Scientist: A tryptophan on a helix marks this site on a eukaryotic 3-hydroxyacyl-CoA dehydrogenase.

The target sequence is: MKLVEVIRTDATDPKIFEACKQWVLDIGKHPVSCKDTPGFIVNRLLVPYLAQAISLYERGDATKEDIDVSMQFGAGHPMGPITLADYVGLDTTLFILEGWVRDHPNEPAFFVPEIVRKKVAEGKLGRKTGEGFYKWDGDKRL

The starting minibinder, 73 residues long, is: GSRRASGAALLRASGEYFLAVFDEDAKLLGVKKLSESEARRVLRNMPEIDLDEFDLEDVDVDDDDYVIVASAR

Structure prediction before any mutation:
């Protein structure tokens, strides 16, 4: 079942918003509601979490493999954050974080780990290029 | 009567943006896939955006993907 974020502003008609949520239900998807905030719900929480996980690795506090396994077993995540960053694409992650840092300079949760800049500059964009933090064969992390 | 665009809601699914457009009776007229820049423009201009500028499509959705079968307004 696919998640659909239904986005509202102060100008959104509540009757239209509720009709849209019902339509999302009617087509077999799960609607959630969010104001117009950077990253809405999923990315607003997920992208800074990826940056924090990458920073933990970059500082040398833990290996990338142990970070991933820790979140899978310790938090029940289906994919660990370093693997997920490679799956999403480091260029996509960098683009999002750079935009948020530019637009919200006073939000300490928004920052760019330097290793992400380095990997993007090296063309190591993740799964789609065969290498990011890990090496990949198609969708299989090696 | 008239099935004129009266309101809209922005959707985000699977990393993509869509505009769902409704008539004055809150019945769906159609959906348009948007680029990120179009979605940002819609959010900035929601009360003033001209909903007639969007070529709406009929919706045909399968279990794992959001699929829109094209239909022009």
């Amino acid at each position: 079942m696919k998640l659909v974020e239904v986005i509202r502003t102060d100008a959104t008609d509540p009757k239209i918003f509720e009709a849209c949520k019902q339509w999302v239900l009617d087509i077999g998807k799960h609607p959630v509601s969010c104001k117009d905030t950077p990253g809405f719900i999923v990315n607003r929480l997920l992208v800074p979490y990826l940056a924090q996980a990458i920073s933990l690795y970059e500082r040398g506090d833990a290996t990338k493999e142990d970070i991933d396994v820790s979140m899978q077993f310790g938090a029940g995540h289906p994919m660990g954050p370093i693997t997920l960053a490679d799956y999403v694409g480091l260029d996509t992650t960098l683009f999002i974080l750079e935009g948020w840092v530019r637009d919200h300079p006073n939000e300490p949760a928004f920052f760019v780990p330097e290793i992400v800049r380095k990997k993007v500059a090296e063309g190591k964009l993740g799964r789609k290029t065969g290498e990011g933090f890990y090496k990949w064969d198609g969708d299989k992390r090696l | 009567g008239s099935r004129r665009a009266s309101g809209a809601a922005l959707l985000r699914a699977s990393g993509e943006y869509f505009l769902a457009v409704f008539d004055e009776d809150a019945k769906l007229l159609g959906v348009k896939k948007l680029s990120e820049s179009e979605a940002r423009r819609v959010l900035r201009n929601m009360p003033e955006i001209d909903l007639d500028e969007f070529d709406l499509e009929d919706v045909d959705v399968d279990d794992d993907d959001y699929v829109i079968v094209a239909s022009a307004r």

How do they meet?

Colleague: That tryptophan is target W23, touched by binder L11, L28, V31 and V59. The binder's first strand makes backbone hydrogen bonds to target E5 and I7. Every structure and shift in binding here comes from computation, not measurement.

Scientist: Take each variant against the parent, the best design so far. What does D64Q do? That binder loop aspartate grazes target K29.

Colleague: It is predicted to diminish binding sharply, and no reliable pose emerges. Losing a negative charge near a lysine may matter, though so faint a contact hardly explains the size.

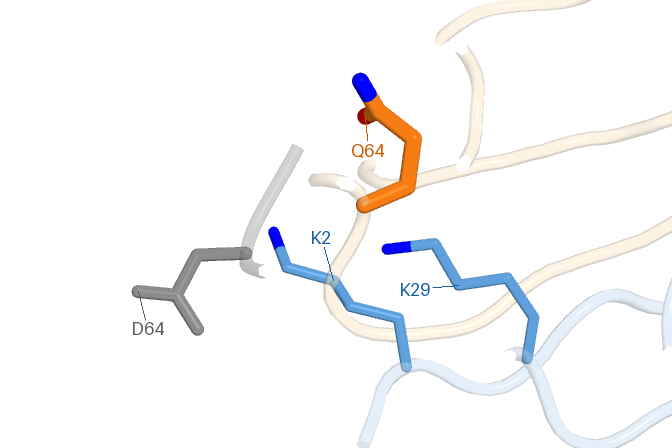
D64Q laid onto the parent's pose near target K2 and K29, with the old side chain gray, the new one orange and target residues blue. Here and below, any dashes link polar atoms that lie close in one sampled model; the description keeps to bonds found in a majority of the models.

Scientist: And D63I, at the neighboring loop residue, which has no stable target contact?

Colleague: This is predicted to diminish binding, leaving the pose uncertain. The contacts offer no explanation.

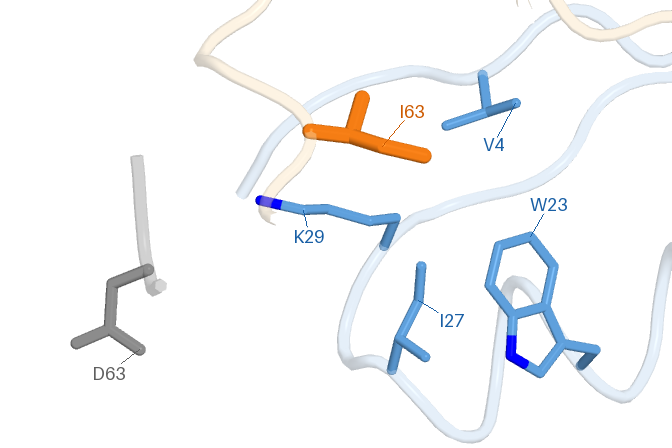
D63I laid onto the parent's pose near target V4, W23, I27 and K29.

Scientist: What about F22L with L43V? On the binder's second strand, F22 rests against target I16, A19 and C20, while helical L43 meets target D36 and F40.

Colleague: The pair is predicted to diminish binding greatly, with no dependable pose. Both side chains shrink and may leave gaps, but their effects can't be separated.

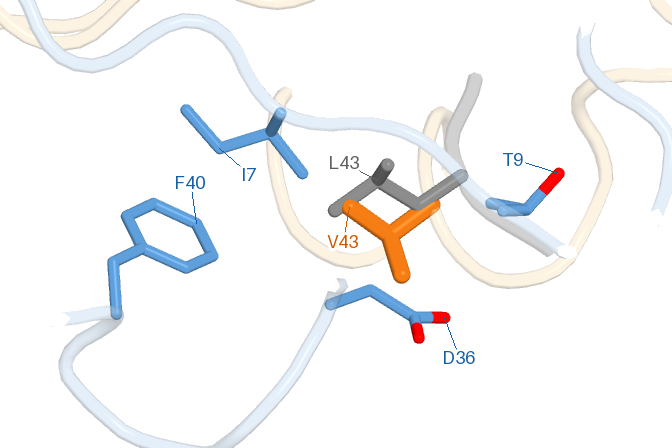
L43V with target I7, T9, D36 and F40.

Scientist: Binder V59 touches target W23 from a loop. How does V59P fare?

Colleague: Predicted binding is essentially unchanged, and the parent stays. Proline makes no lasting contact, so the valine's contact seems dispensable.

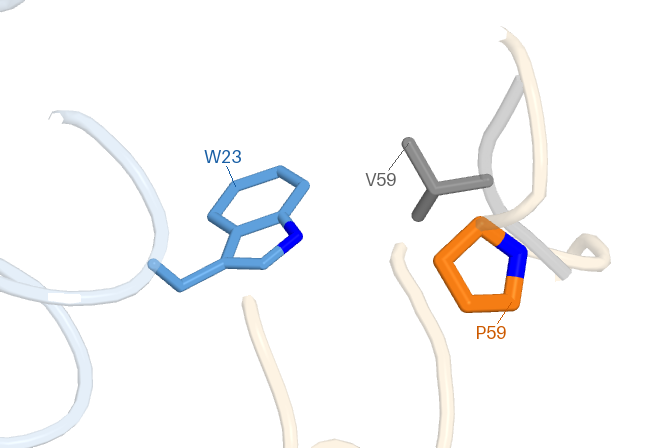
V59P with target W23.

Scientist: And Y66M, on the binder's fourth strand, where tyrosine just brushes target I27?

Colleague: That change is predicted to boost binding, and this variant becomes the parent. Methionine settles against target V4 and W23. Its flexible chain probably fits a hydrophobic space that the rigid ring cannot.

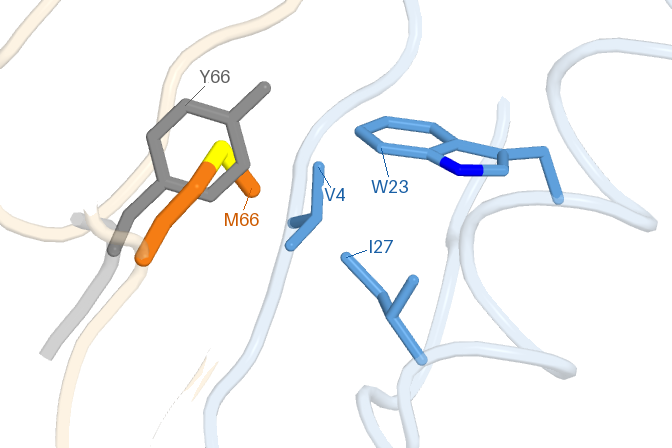
Y66M with target V4, W23 and I27.

Scientist: What of F22K with L43A, replacing the ring on target I16, A19 and C20 and the leucine on target D36 and F40?

Colleague: Together they are predicted to diminish binding steeply, and the binder can't be placed reliably. A charge against a hydrophobic patch could be costly, as could the packing alanine gives up.

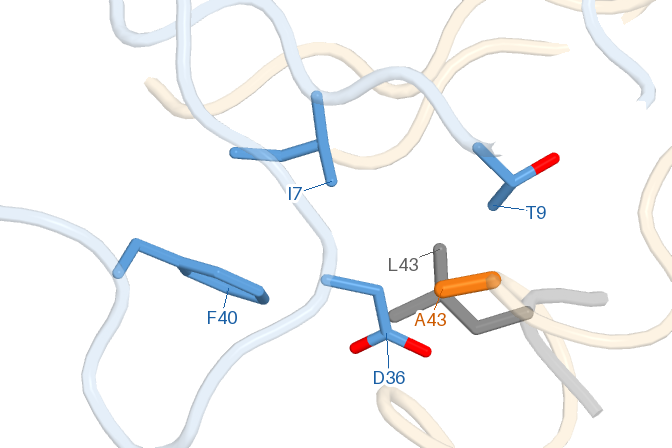
L43A with target I7, T9, D36 and F40.

Scientist: Binder A13, on the first strand, touches target V4, and loop residue P47 touches target A11. What do A13L and P47L do?

Colleague: They are predicted to diminish binding substantially, with no trustworthy pose. Either added bulk or the loss of proline's rigidity might be responsible.

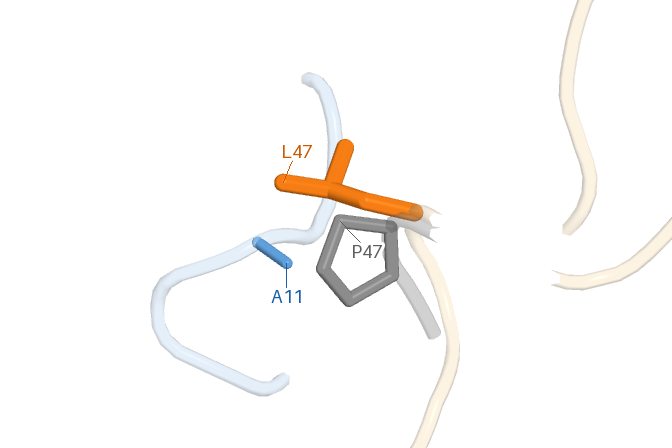
P47L with target A11.

Scientist: Suppose A13L, beside target V4, comes with E24Q, at a loop glutamate that skims target K15.

Colleague: Predicted binding holds level, so neither is kept. Binder L13 reaches target K2 and V4, Q24 has no stable partner, and binder A26 loses target K15. Leucine seems tolerable here, which casts suspicion on P47L in the previous variant.

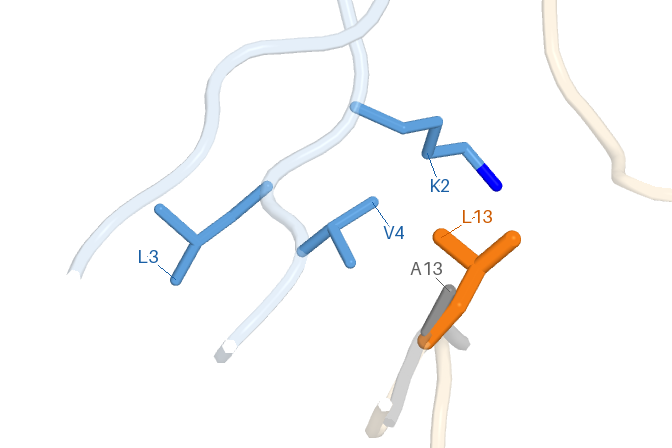
A13L with target K2, L3 and V4.

Scientist: How about F22M with D65H? The phenylalanine covers target I16, A19 and C20, and the loop aspartate forms a salt bridge with target K2.

Colleague: This variant is predicted to diminish binding severely, and its pose is unresolved. Methionine lacks the flat ring and histidine the negative charge, so either loss could contribute.

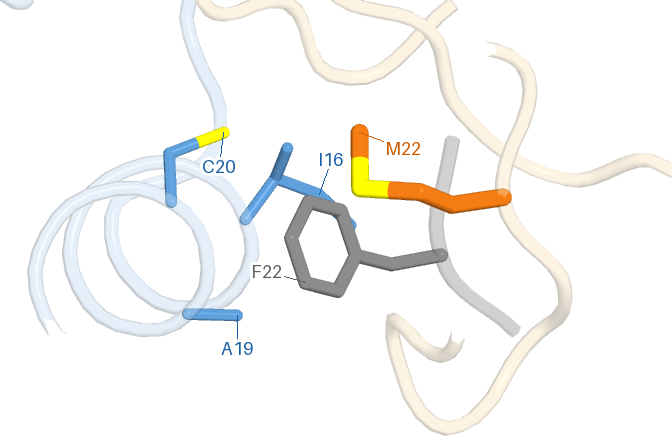
F22M with target I16, A19 and C20.

Scientist: And G7I with A13L, both on the first strand? The glycine grazes target I16, and the alanine meets target V4.

Colleague: These are predicted to diminish binding sharply, again without a reliable pose. Since A13L is tolerated alongside E24Q, the likelier cause is isoleucine crowding the glycine's place.

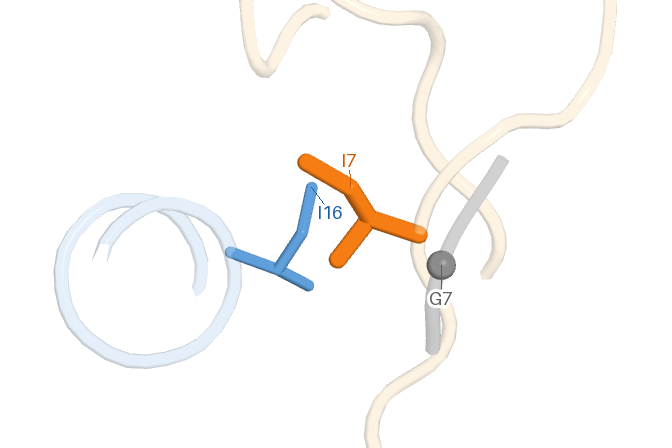
G7I laid onto the parent's pose near target I16.

Scientist: Binder V69, on the fourth strand, has no consistent target contact. What does V69Q give?

Colleague: No appreciable difference in predicted binding, so the parent stands. Glutamine brushes target K2 and K29, while binder V61 loses target I27. These may simply offset each other.

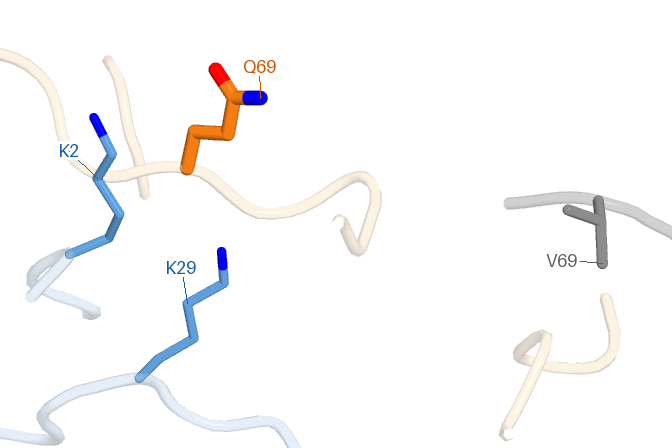
V69Q near target K2 and K29, with the parent laid onto the new pose.

Scientist: What about A20L with A26L? Binder A20, on the second strand, only just reaches target C20, and A26 leans on target K15 from a loop.

Colleague: The pair is predicted to boost binding, and both join M66 in the new parent. Binder L20 meets target W23, and L26 keeps target K15. The pose shifts, so that target K29 gains a salt bridge from binder D62, a backbone hydrogen bond from D63 and packing from M66. Binder A9 and L10 release target C20 and I7. Larger hydrophobic side chains plausibly favor this seating, though neither earns sole credit.

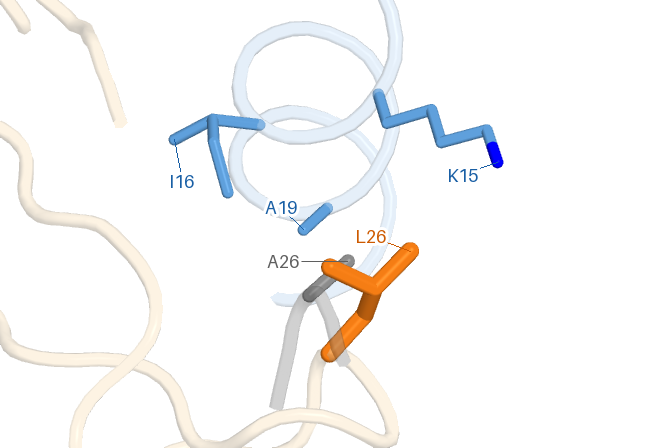
A26L with target K15, I16 and A19.

Scientist: And A70V, where the fourth-strand alanine lightly touches target I7?

Colleague: Valine is predicted to diminish binding. It makes a backbone hydrogen bond with target I7 and contacts target T12, I16, F17 and C20, but binder F22 and S71 both lose target I16. The new contacts may displace more useful ones.

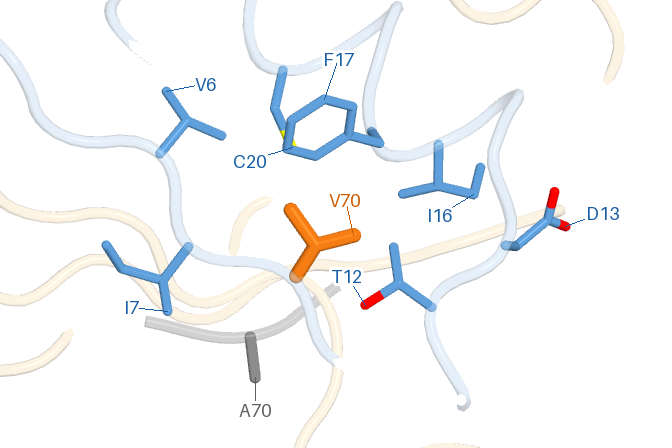
A70V with target I7, T12, I16, F17 and C20.

Scientist: Binder loop residue L28 lies against target W23, and V69 now rests on target F40. What happens with L28Y and V69Q?

Colleague: The combination is predicted to diminish binding greatly. The binder adopts another pose, with Y28 still on target W23 and Q69 lacking a stable partner. The larger ring or the lost hydrophobic contact could be at fault.

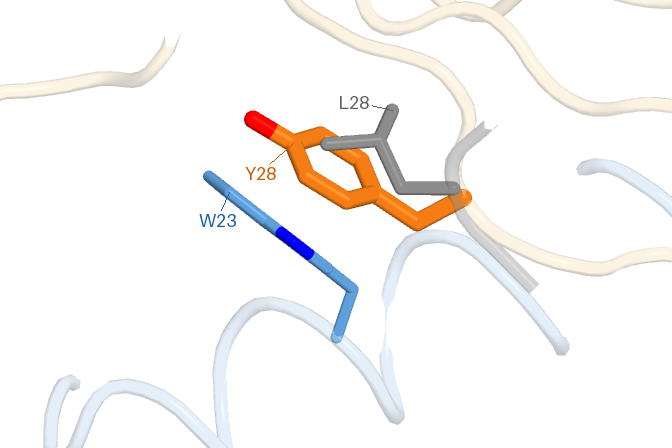
L28Y with target W23.

Scientist: And V69Q with A72P? The valine contacts target F40, while A72, on the same strand, skims target A11, D13 and I16.

Colleague: They are predicted to diminish binding markedly. The pose shifts, Q69 loses its contact, and P72 grazes target T92 and I96. Binder A9 and L10 regain their old partners, but D62 and D63 lose target K29, and M66 loses target V4. Proline may distort the strand, though glutamine could share the blame.

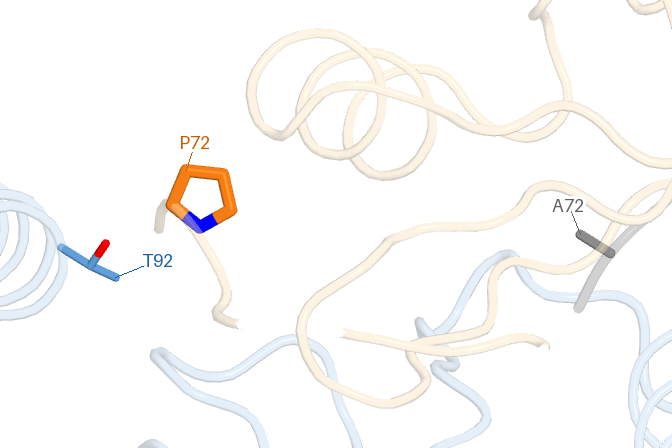
A72P near target T92, with the parent laid onto the new pose.

Scientist: What does M66Y do, now that the methionine touches target V4, W23 and K29?

Colleague: Restoring tyrosine is predicted to diminish binding steeply, leaving no convincing pose. This supports the idea that the space suits a slender, flexible side chain.

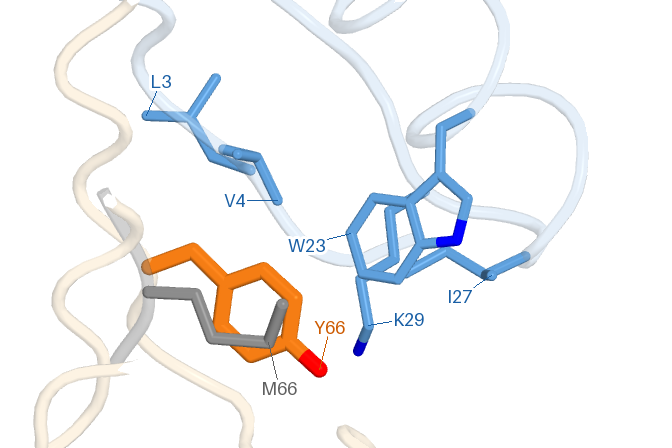
M66Y with target V4, W23, I27 and K29.

Scientist: And L28Y alone, at the leucine against target W23?

Colleague: By itself it is predicted to diminish binding. Tyrosine still touches the tryptophan, presumably fitting less well. The drop is larger with V69Q added, suggesting that binder V69 matters in this parent.

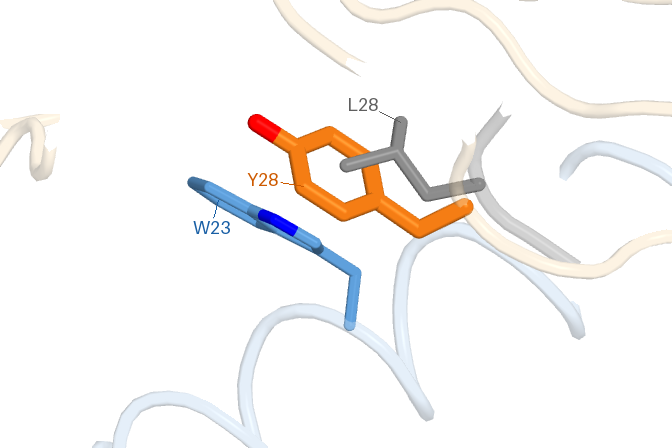
L28Y with target W23.

Scientist: How about G7D with A70V? The glycine brushes target I16, and the alanine brushes target I7.

Colleague: This pairing is predicted to diminish binding severely. Binder V70 makes much the same contacts as before, adding a backbone hydrogen bond to target T12. Binder D7 touches target I16 but sits near target D13, so repulsion may explain the larger loss than with A70V alone.

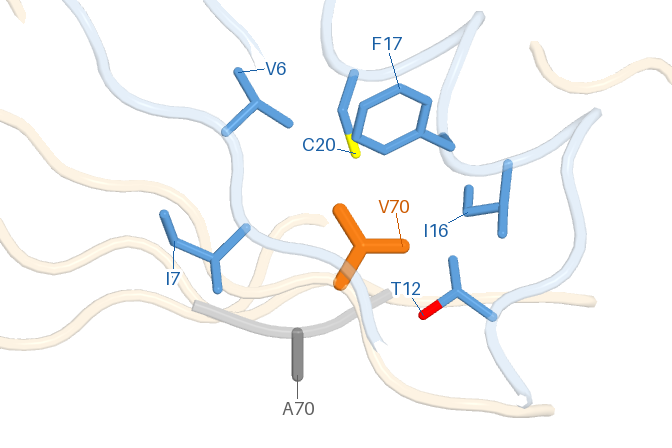
A70V with target V6, I7, T12, I16, F17 and C20.

Scientist: What of R12Y with Y17E? In this parent, first-strand R12 grazes target F40, and second-strand Y17 has no lasting contact.

Colleague: These changes are predicted to diminish binding. Neither new residue holds a target contact. The binder's fourth strand gains contacts with target V4 and I7, while binder F22 and S71 lose target I16, much as with A70V. The effect appears indirect.

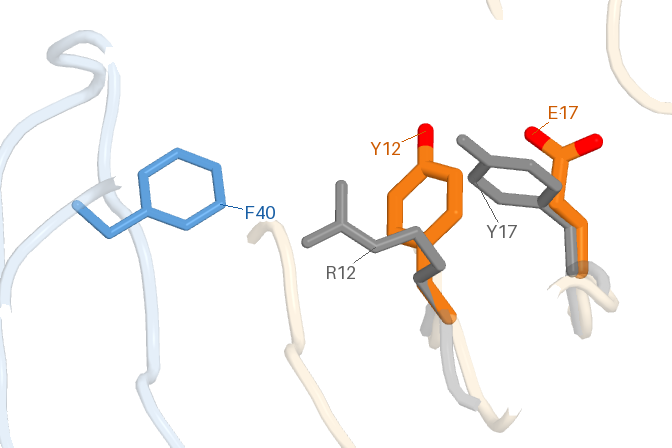
R12Y and Y17E with target F40.

Scientist: Which design comes out best overall?

Colleague: The one carrying A20L, A26L and Y66M, which together are predicted to boost binding greatly over the start. Its interface is modelled with confidence.

Its sequence is: GSRRASGAALLRASGEYFLLVFDEDLKLLGVKKLSESEARRVLRNMPEIDLDEFDLEDVDVDDDDMVIVASAR

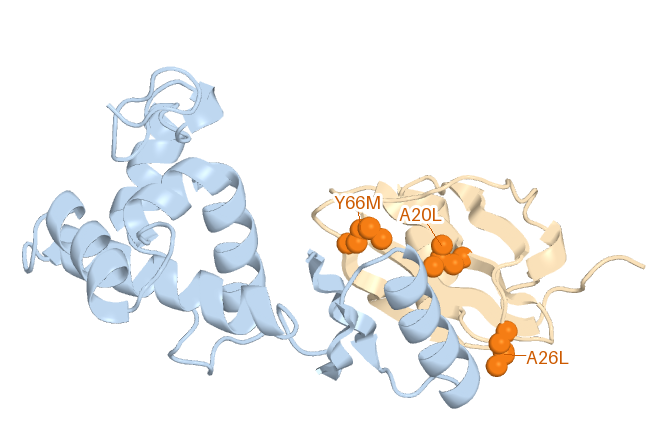
The final complex, with the target pale blue, the binder pale orange and side chains that differ from the start as orange spheres.

Scientist: So what does this target want from a binder?

Colleague: The predictions favor hydrophobic side chains around target W23: binder leucines at 11, 20 and 28, with F22, M66 and I68. Binder F22 also covers target I16, A19 and C20, and every variant replacing it fares poorly, though always with a second change. On the fourth strand, binder I68 pairs its backbone with target E5 and I7, while V67 and V69 cover target F40. At the edge, acidic binder D62 and D64 suit target K29 and K2.

The predictions argue against tyrosine at binder positions 28 and 66, stripping charge from the acidic loop, and enlarging A70. Less directly, they disfavor bulk or negative charge at binder G7, replacing P47, and glutamine at 69 once that position rests on target F40.